# Side-chain chemistry of a minibinder against a phage gp6-like head-tail connector protein

The binding site on the phage gp6-like head-tail connector protein poses a problem of mixed chemistry. Its helices expose leucine, methionine and isoleucine side chains among acidic, basic and amide groups. A binder must cover the nonpolar surface while providing partners for the polar groups that it screens from water.

Target sequence: MQIFLDEVKQQCRVDHDDEDELLQIQLESAKSTIAELTNRILFETMPENPPDNALEITADLKLAVLMLTAYLYENRSGWNEANNSPNFAIPPTVEAIIMRYRYITL

Starting binder, 92 residues: NPREKRKAAANKLFEETAEEMKRHQEILEKKFGNEKAKRDFEENLKIAEEVFGEIEEPADMESFIESFEAAMIAWFLHAFGISRKELEEIVN

Predicted complex (target, then binder):
């Protein structure tokens, strides 16, 4: 599934275009965070020869991305103060969705 | 048509799950009073309803409902600072 900037703006309650670049950065940050936490490579559309750790963004992952993006936007000053720390805590709602998608390598 | 029956059952299940989450939020709001938590729930529910409406496959609908319920339960525990056991006692 594809995630559009308009959907991000609706989730964040933004009715103007002045922060489009910031919102796009937060969206990409949310996708990267979920990819890191799951040990996955996220795809909106699966490639022809996907790697073993490929993960398609299905509806539940889209919900998780939107929820995380809104969280990052609402906490944007606190996010900057945290300096994108790898110990950044994500919302429990997001964790509850993504934990089952973890790709475990041994 | 088995596929359409499965979709209808999944739609009904989502509606029932969403109503249960609304009932939980109403009980918790009455007990604790949290305006921000109320607004956040309403927005999360709206987004979940919109995303659910995009799903074509019945199996994906069923998976989404599980993820939605898990996310809302986790949110209630966090937003109101209660355990899962306390939540069950409050809403039952």
């Amino acid at each position: 599934m594809q995630i559009f900037l308009d959907e991000v703006k609706q989730q964040c309650r933004v009715d103007h275009d002045d922060e489009d670049e910031l919102l796009q950065i937060q969206l990409e940050s949310a996708k990267s965070t979920i990819a890191e936490l799951t040990n996955r490579i996220l795809f909106e559309t699966m490639p022809e020869n996907p790697p073993d750790n490929a993960l398609e963004i299905t509806a539940d992952l889209k919900l998780a991305v939107l929820m995380l993006t809104a969280y990052l936007y609402e906490n944007r000053s606190g996010w900057n103060e945290a300096n994108n720390s790898p110990n950044f805590a994500i919302p429990p709602t997001v964790e509850a969705i993504i934990m089952r998608y973890r790709y475990i390598t041994l | 048509n088995p596929r359409e029956k499965r979709k209808a059952a999944a739609n009904k299940l989502f509606e029932e799950t969403a109503e249960e989450m609304k009932r939980h939020q109403e009980i918790l709001e009455k007990k604790f009073g949290n305006e921000k938590a109320k607004r956040d729930f309403e927005e999360n529910l709206k987004i979940a309803e919109e995303v659910f409406g995009e799903i074509e496959e019945p199996a994906d609908m069923e998976s989404f409902i599980e993820s939605f319920e898990a996310a809302m339960i986790a949110w209630f525990l966090h937003a109101f600072g209660i355990s899962r056991k306390e939540l069950e006692e409050i809403v039952n």

The binder meets the target mainly through its second and third helices, and all mutations are in the binder. Every structure and binding change described here is a computational prediction, not an experimental observation.

## 1. K36S+A71H

Against the starting design, K36S+A71H is predicted to give a far poorer binder. Binder K36, on helix 2, only grazes target E74, whereas A71, on helix 3, rests against target T93 and I97. The mutant has no reliable bound model. Crowding by the histidine ring is a plausible cause, but the effects of the two mutations cannot be separated. Neither is kept.

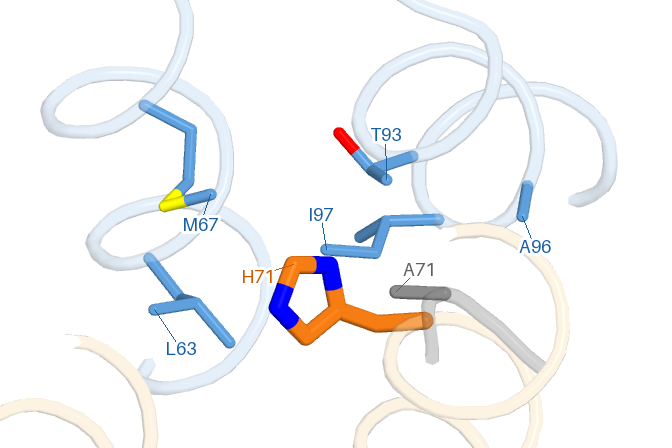
Close-up of A71H, with the old side chain in gray, the new one in orange and target L63, M67, T93, A96 and I97 in blue. Throughout, dashed lines are the polar contacts of just the one model drawn; some don't hold up in repeat predictions, and the text doesn't count them.

## 2. H78N

In predicted binding, H78N ties with the starting design. Histidine and asparagine at this helix 3 position both lie against target P92, which suggests that the contact does not require an aromatic ring. The binder retains H78.

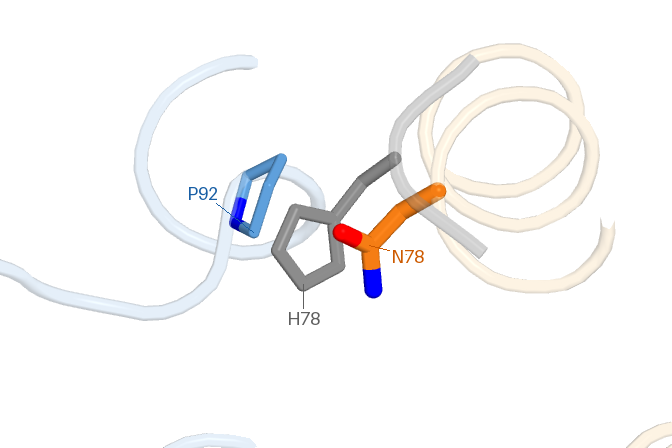
H78N beside target P92.

## 3. A71T

Computed binding deteriorates sharply after A71T. The mutation puts a branched side chain where the alanine methyl meets target T93 and I97, and the mutant cannot be placed on the target with confidence. The helices may approach too closely here to admit the extra atoms. The starting design remains the best design so far.

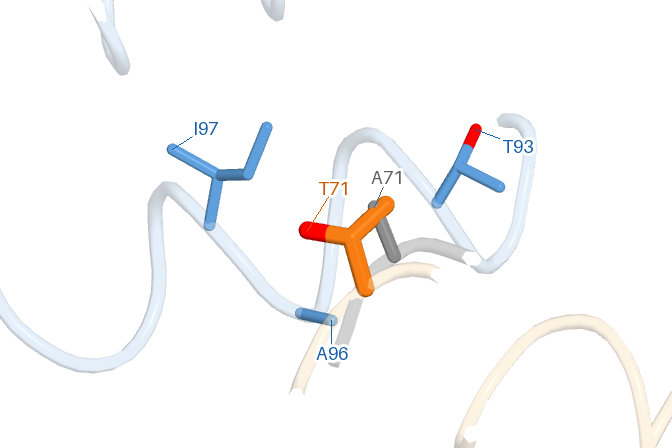
A71T with target T93, A96 and I97.

## 4. S67T

Under S67T, interaction with the target is expected to be strongly disfavoured. Binder S67, on helix 3, hydrogen-bonds to target D60 and R100 while fitting against target D60 and I97. No dependable complex emerges for the mutant. Threonine preserves the hydroxyl, so its added methyl probably either clashes or turns that hydroxyl away from its partners. Serine stays.

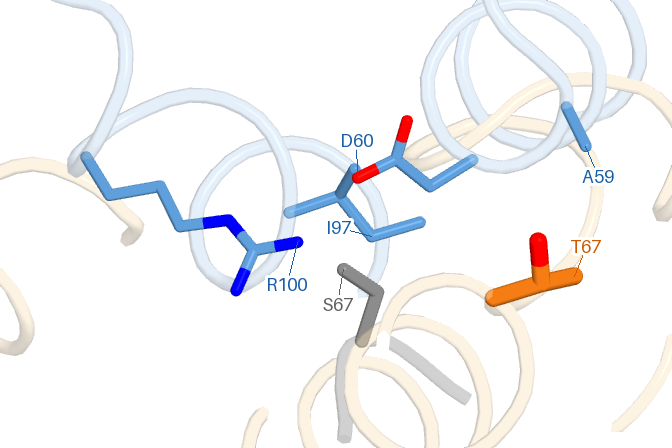
S67T laid onto the earlier design's pose, with target A59, D60, I97 and R100.

## 5. E54D+F64Y

Versus the starting design, E54D+F64Y is predicted to be much the weaker binder. Binder E54, on helix 2, forms a salt bridge with target K62 and touches target M1, although it lies near the like charge of target E7. Binder F64, on helix 3, covers target A59, D60 and L63. The mutant's bound geometry is uncertain. Aspartate may be too short for the salt bridge, or the tyrosine hydroxyl may be hard to bury. Both mutations are dropped.

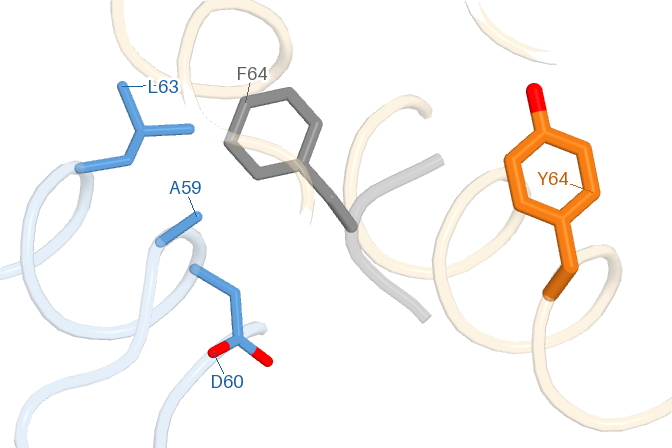
F64Y superimposed on the earlier design's pose, with target A59, D60 and L63.

## 6. E43R+S63N

Under E43R+S63N, the modelled interface becomes far stronger. On helix 2, the charge reversal exchanges a salt bridge with target R13 for one with target E74. Because binder D40 also lies near that glutamate, arginine may offset a local repulsion.

On helix 3, binder S63 hydrogen-bonds only to target R100, whereas N63 reaches both target D60 and R100, as suits an amide that can donate and accept hydrogen bonds. Binder I47 also gains contact with target L66. Either mutation or both could account for the gain, and the pair is carried forward as the best design so far.

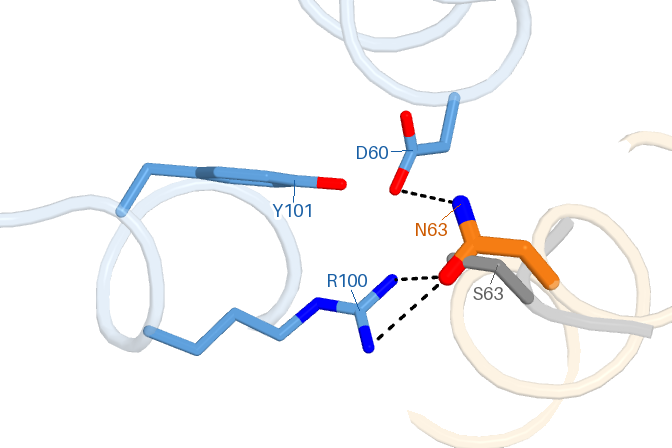
S63N with target D60, R100 and Y101.

## 7. E54F+F64Y

Against the E43R+S63N design, E54F+F64Y is predicted to bind far more poorly. Phenylalanine at binder position 54 cannot form the salt bridge with target K62, and tyrosine again adds a hydroxyl to the ring covering target A59, D60 and L63. The new contacts cannot be reliably assigned. F64Y is shared with mutant 5, which makes it a suspect, but both mutants also alter E54. The pair is discarded.

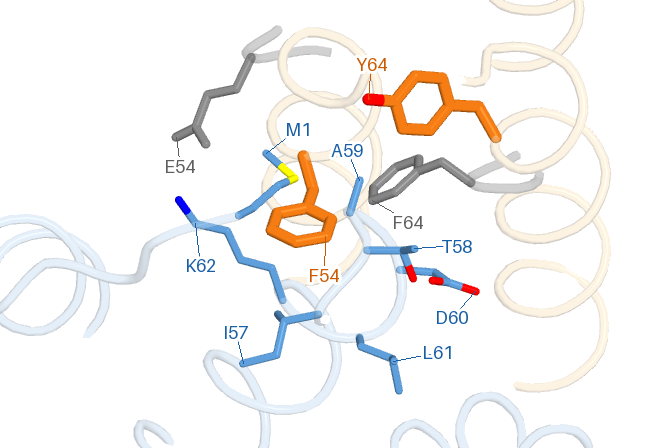
E54F+F64Y laid onto the earlier design's pose, with target residues including M1, A59, D60 and K62.

## 8. K46H+V51Y

Between K46H+V51Y and the best design so far, a large predicted advantage goes to the latter. Both positions lie on helix 2. Binder residue 46 only brushes target Q10, before and after. Binder V51 sits against target A59 and K62, while Y51 leaves A59 and spreads across target K62, L63 and L66.

Binder I47 in turn loses contact with target L63 and L66, and binder R43 approaches the like charge of target R13, although binder D40 is no longer close to target E74. The tyrosine may displace useful packing, but its effect is not isolated. Neither mutation is retained.

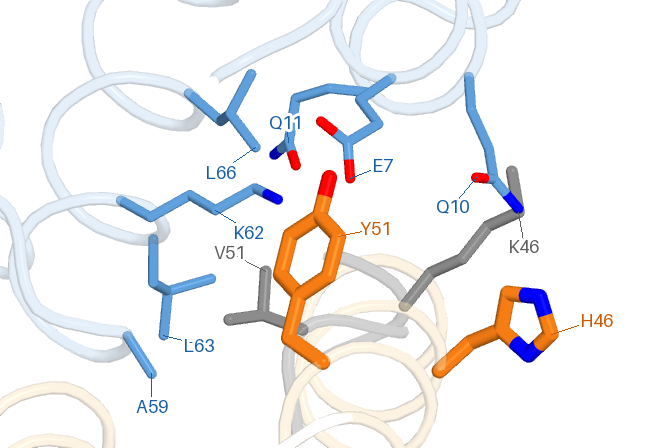
K46H+V51Y with target residues including Q10, A59, K62, L63 and L66.

## 9. A71T

Predicted binding deteriorates steeply when A71T is made in the E43R+S63N design. Threonine touches target M67 and T93 and hydrogen-bonds to the T93 backbone, but lacks alanine's contact with target I97. Elsewhere, binder A48 separates from target L63, binder S67 separates from target I97, and binder N63 loses its hydrogen bond to target R100. The new local bond apparently cannot repay a poorer overall fit, and A71 stays.

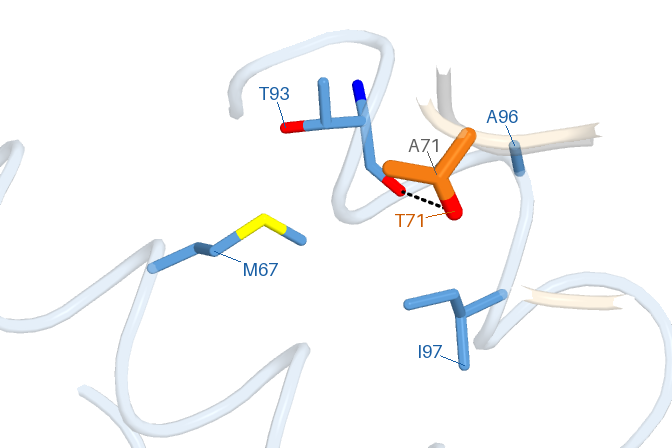
A71T with target M67, T93, A96 and I97.

## 10. A71I

Under A71I, association with the target is computed to be heavily disfavoured. Isoleucine keeps alanine's contacts with target T93 and I97 and extends to target L63 and M67. Binder R43 gains contact with target A70, but binder S67 again parts from target I97. Since polar and nonpolar replacements both fare badly, size is the likelier problem at position 71. The mutation is not kept.

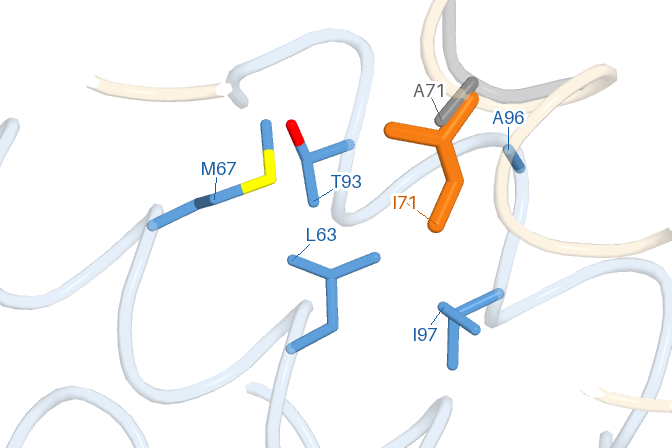
A71I among target L63, M67, T93, A96 and I97.

## 11. S67F

Versus the best design so far, S67F is expected to be the weaker binder by a wide margin. Phenylalanine removes the hydroxyl that bonds to target D60 and R100, and no trustworthy bound arrangement results. Together with S67T, this suggests a space suited to a very small polar side chain. The binder keeps S67.

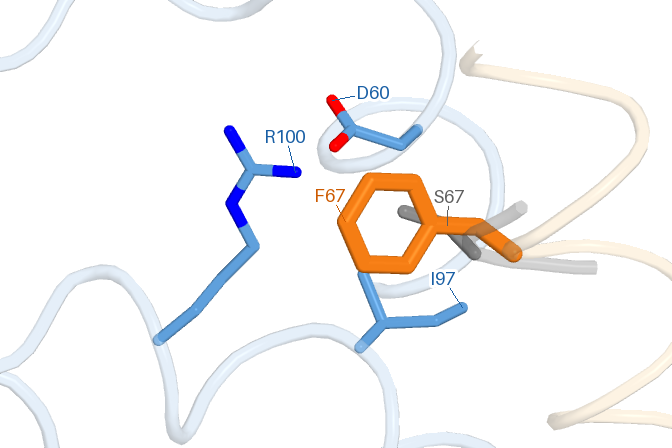
S67F with target D60, I97 and R100.

## 12. S67W+W75F

Under S67W+W75F, the predicted interface becomes far weaker. Tryptophan replaces the serine held between target D60, I97 and R100, while phenylalanine shrinks the helix 3 ring that lies on target T93. The mutant's placement is unresolved. The other substitutions at position 67 make S67W the likely cause, although W75F is not tested alone. Both are set aside.

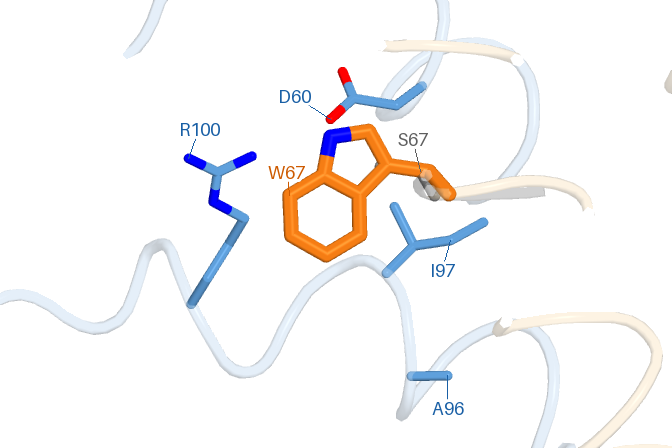
S67W with target D60, A96, I97 and R100.

## 13. R39S

Against the best design so far, R39S is predicted to leave binding essentially unchanged. Binder R39, on helix 2, has no persistent partner on the target, whereas serine forms hydrogen bonds with target R13, partly through backbone atoms. Binder R43, however, now lies against that same positively charged residue. Attraction and repulsion may roughly cancel, and the mutation is not carried forward.

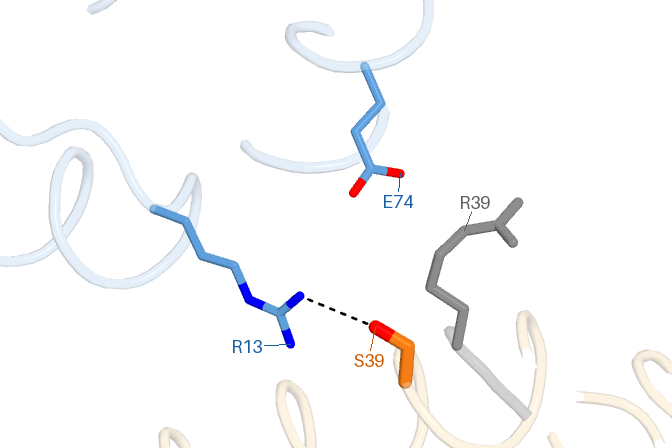
R39S with target R13 and E74.

## 14. W75H

Between W75H and the best design so far, the predicted advantage goes to the mutant. Tryptophan on helix 3 rests on target T93, while the smaller, more polar histidine hardly reaches it. The contacts do not explain the gain, but they suggest that a bulky ring is unnecessary here. W75H joins E43R+S63N in the best design so far.

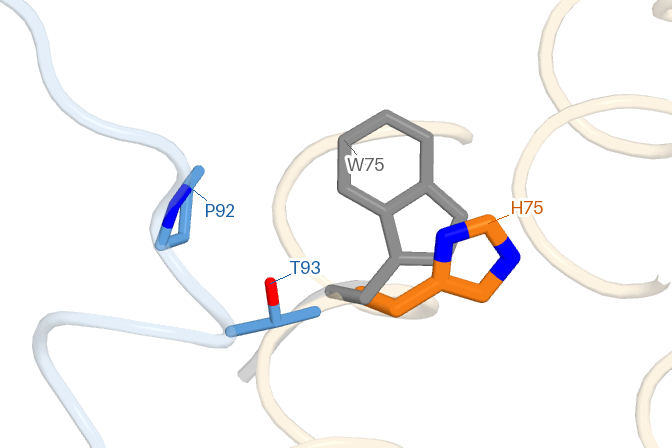
W75H beside target P92 and T93.

## 15. A70K

Modelled binding remains comparable after A70K. Binder A70, on helix 3, makes only glancing contact with target A96. Lysine brings a positive charge near target R100 without evident cost, perhaps because its flexible chain can stay solvated. Alanine is retained.

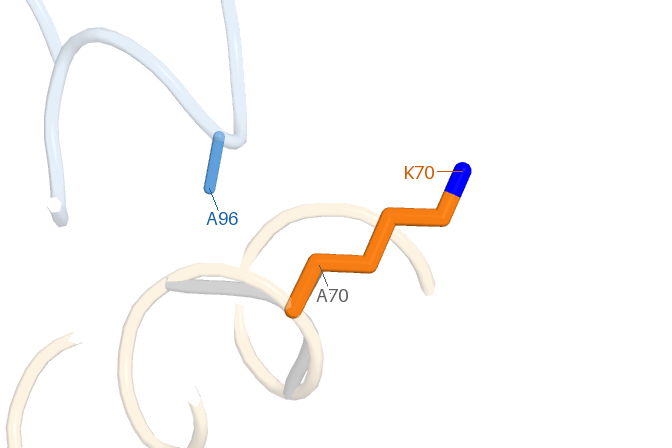
A70K beside target A96.

## 16. V51M+F64A

Under V51M+F64A, interaction with the target is predicted to be disfavoured. Methionine keeps valine's contacts with target A59 and K62 and adds target L63 and L66. Alanine at binder position 64 still touches target A59 but gives up target D60 and L63.

Binder I47 and A48 also lose target L63, and binder E50 loses its hydrogen bond to target Q11. New packing of binder K46 against target R13 and binder E50 against target Q10 apparently does not compensate. Disturbed packing around target L63 is a reasonable explanation, though it cannot be assigned to either mutation. Neither is kept.

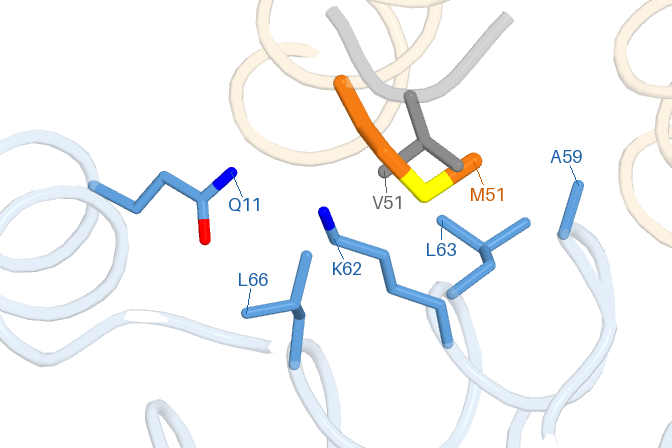
V51M with target Q11, A59, K62, L63 and L66.

## The best design overall

The best design in the series carries E43R+S63N+W75H. Its interface is modelled with confidence, and it is predicted to bind far better than the starting design.

Final sequence: NPREKRKAAANKLFEETAEEMKRHQEILEKKFGNEKAKRDFERNLKIAEEVFGEIEEPADMENFIESFEAAMIAHFLHAFGISRKELEEIVN

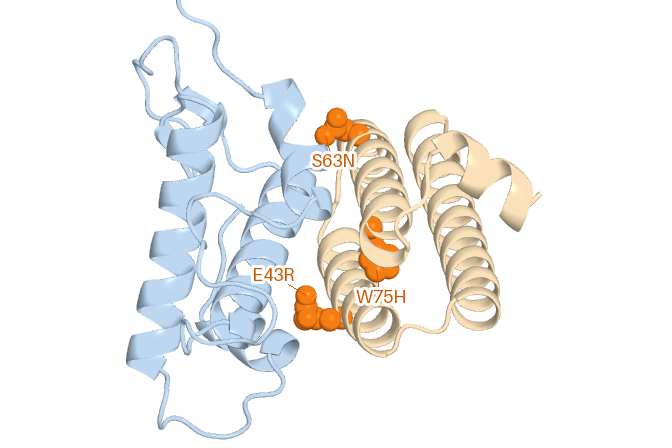
The whole final complex, with the target in pale blue, the binder in pale orange and the side chains changed by E43R+S63N+W75H as orange spheres.

## What the target wants from a binder

The predictions favour small residues where binder helix 3 meets the target: alanine at position 71 against target T93 and I97, and serine at 67 bonding to target D60 and R100. Binder N63 shares that charged pair, and binder E66 forms a salt bridge with target R100. N63 is favoured in combination with binder R43, which pairs with target E74.

In the modelled nonpolar core, binder I47, A48, V51, I55 and F64 together cover target A59, L63, L66 and M67. Alongside it, binder E50 bonds to target Q10 and Q11, and binder E54 pairs with target K62. At the edge, histidine is favoured over tryptophan at binder position 75, while positions 39, 70 and 78 tolerate the substitutions tried.

The predictions argue most clearly against enlarging binder residues 67 and 71, even when a larger side chain adds contacts. They also favour leaving binder V51, E54 and F64 in place, although that evidence comes only from paired mutations.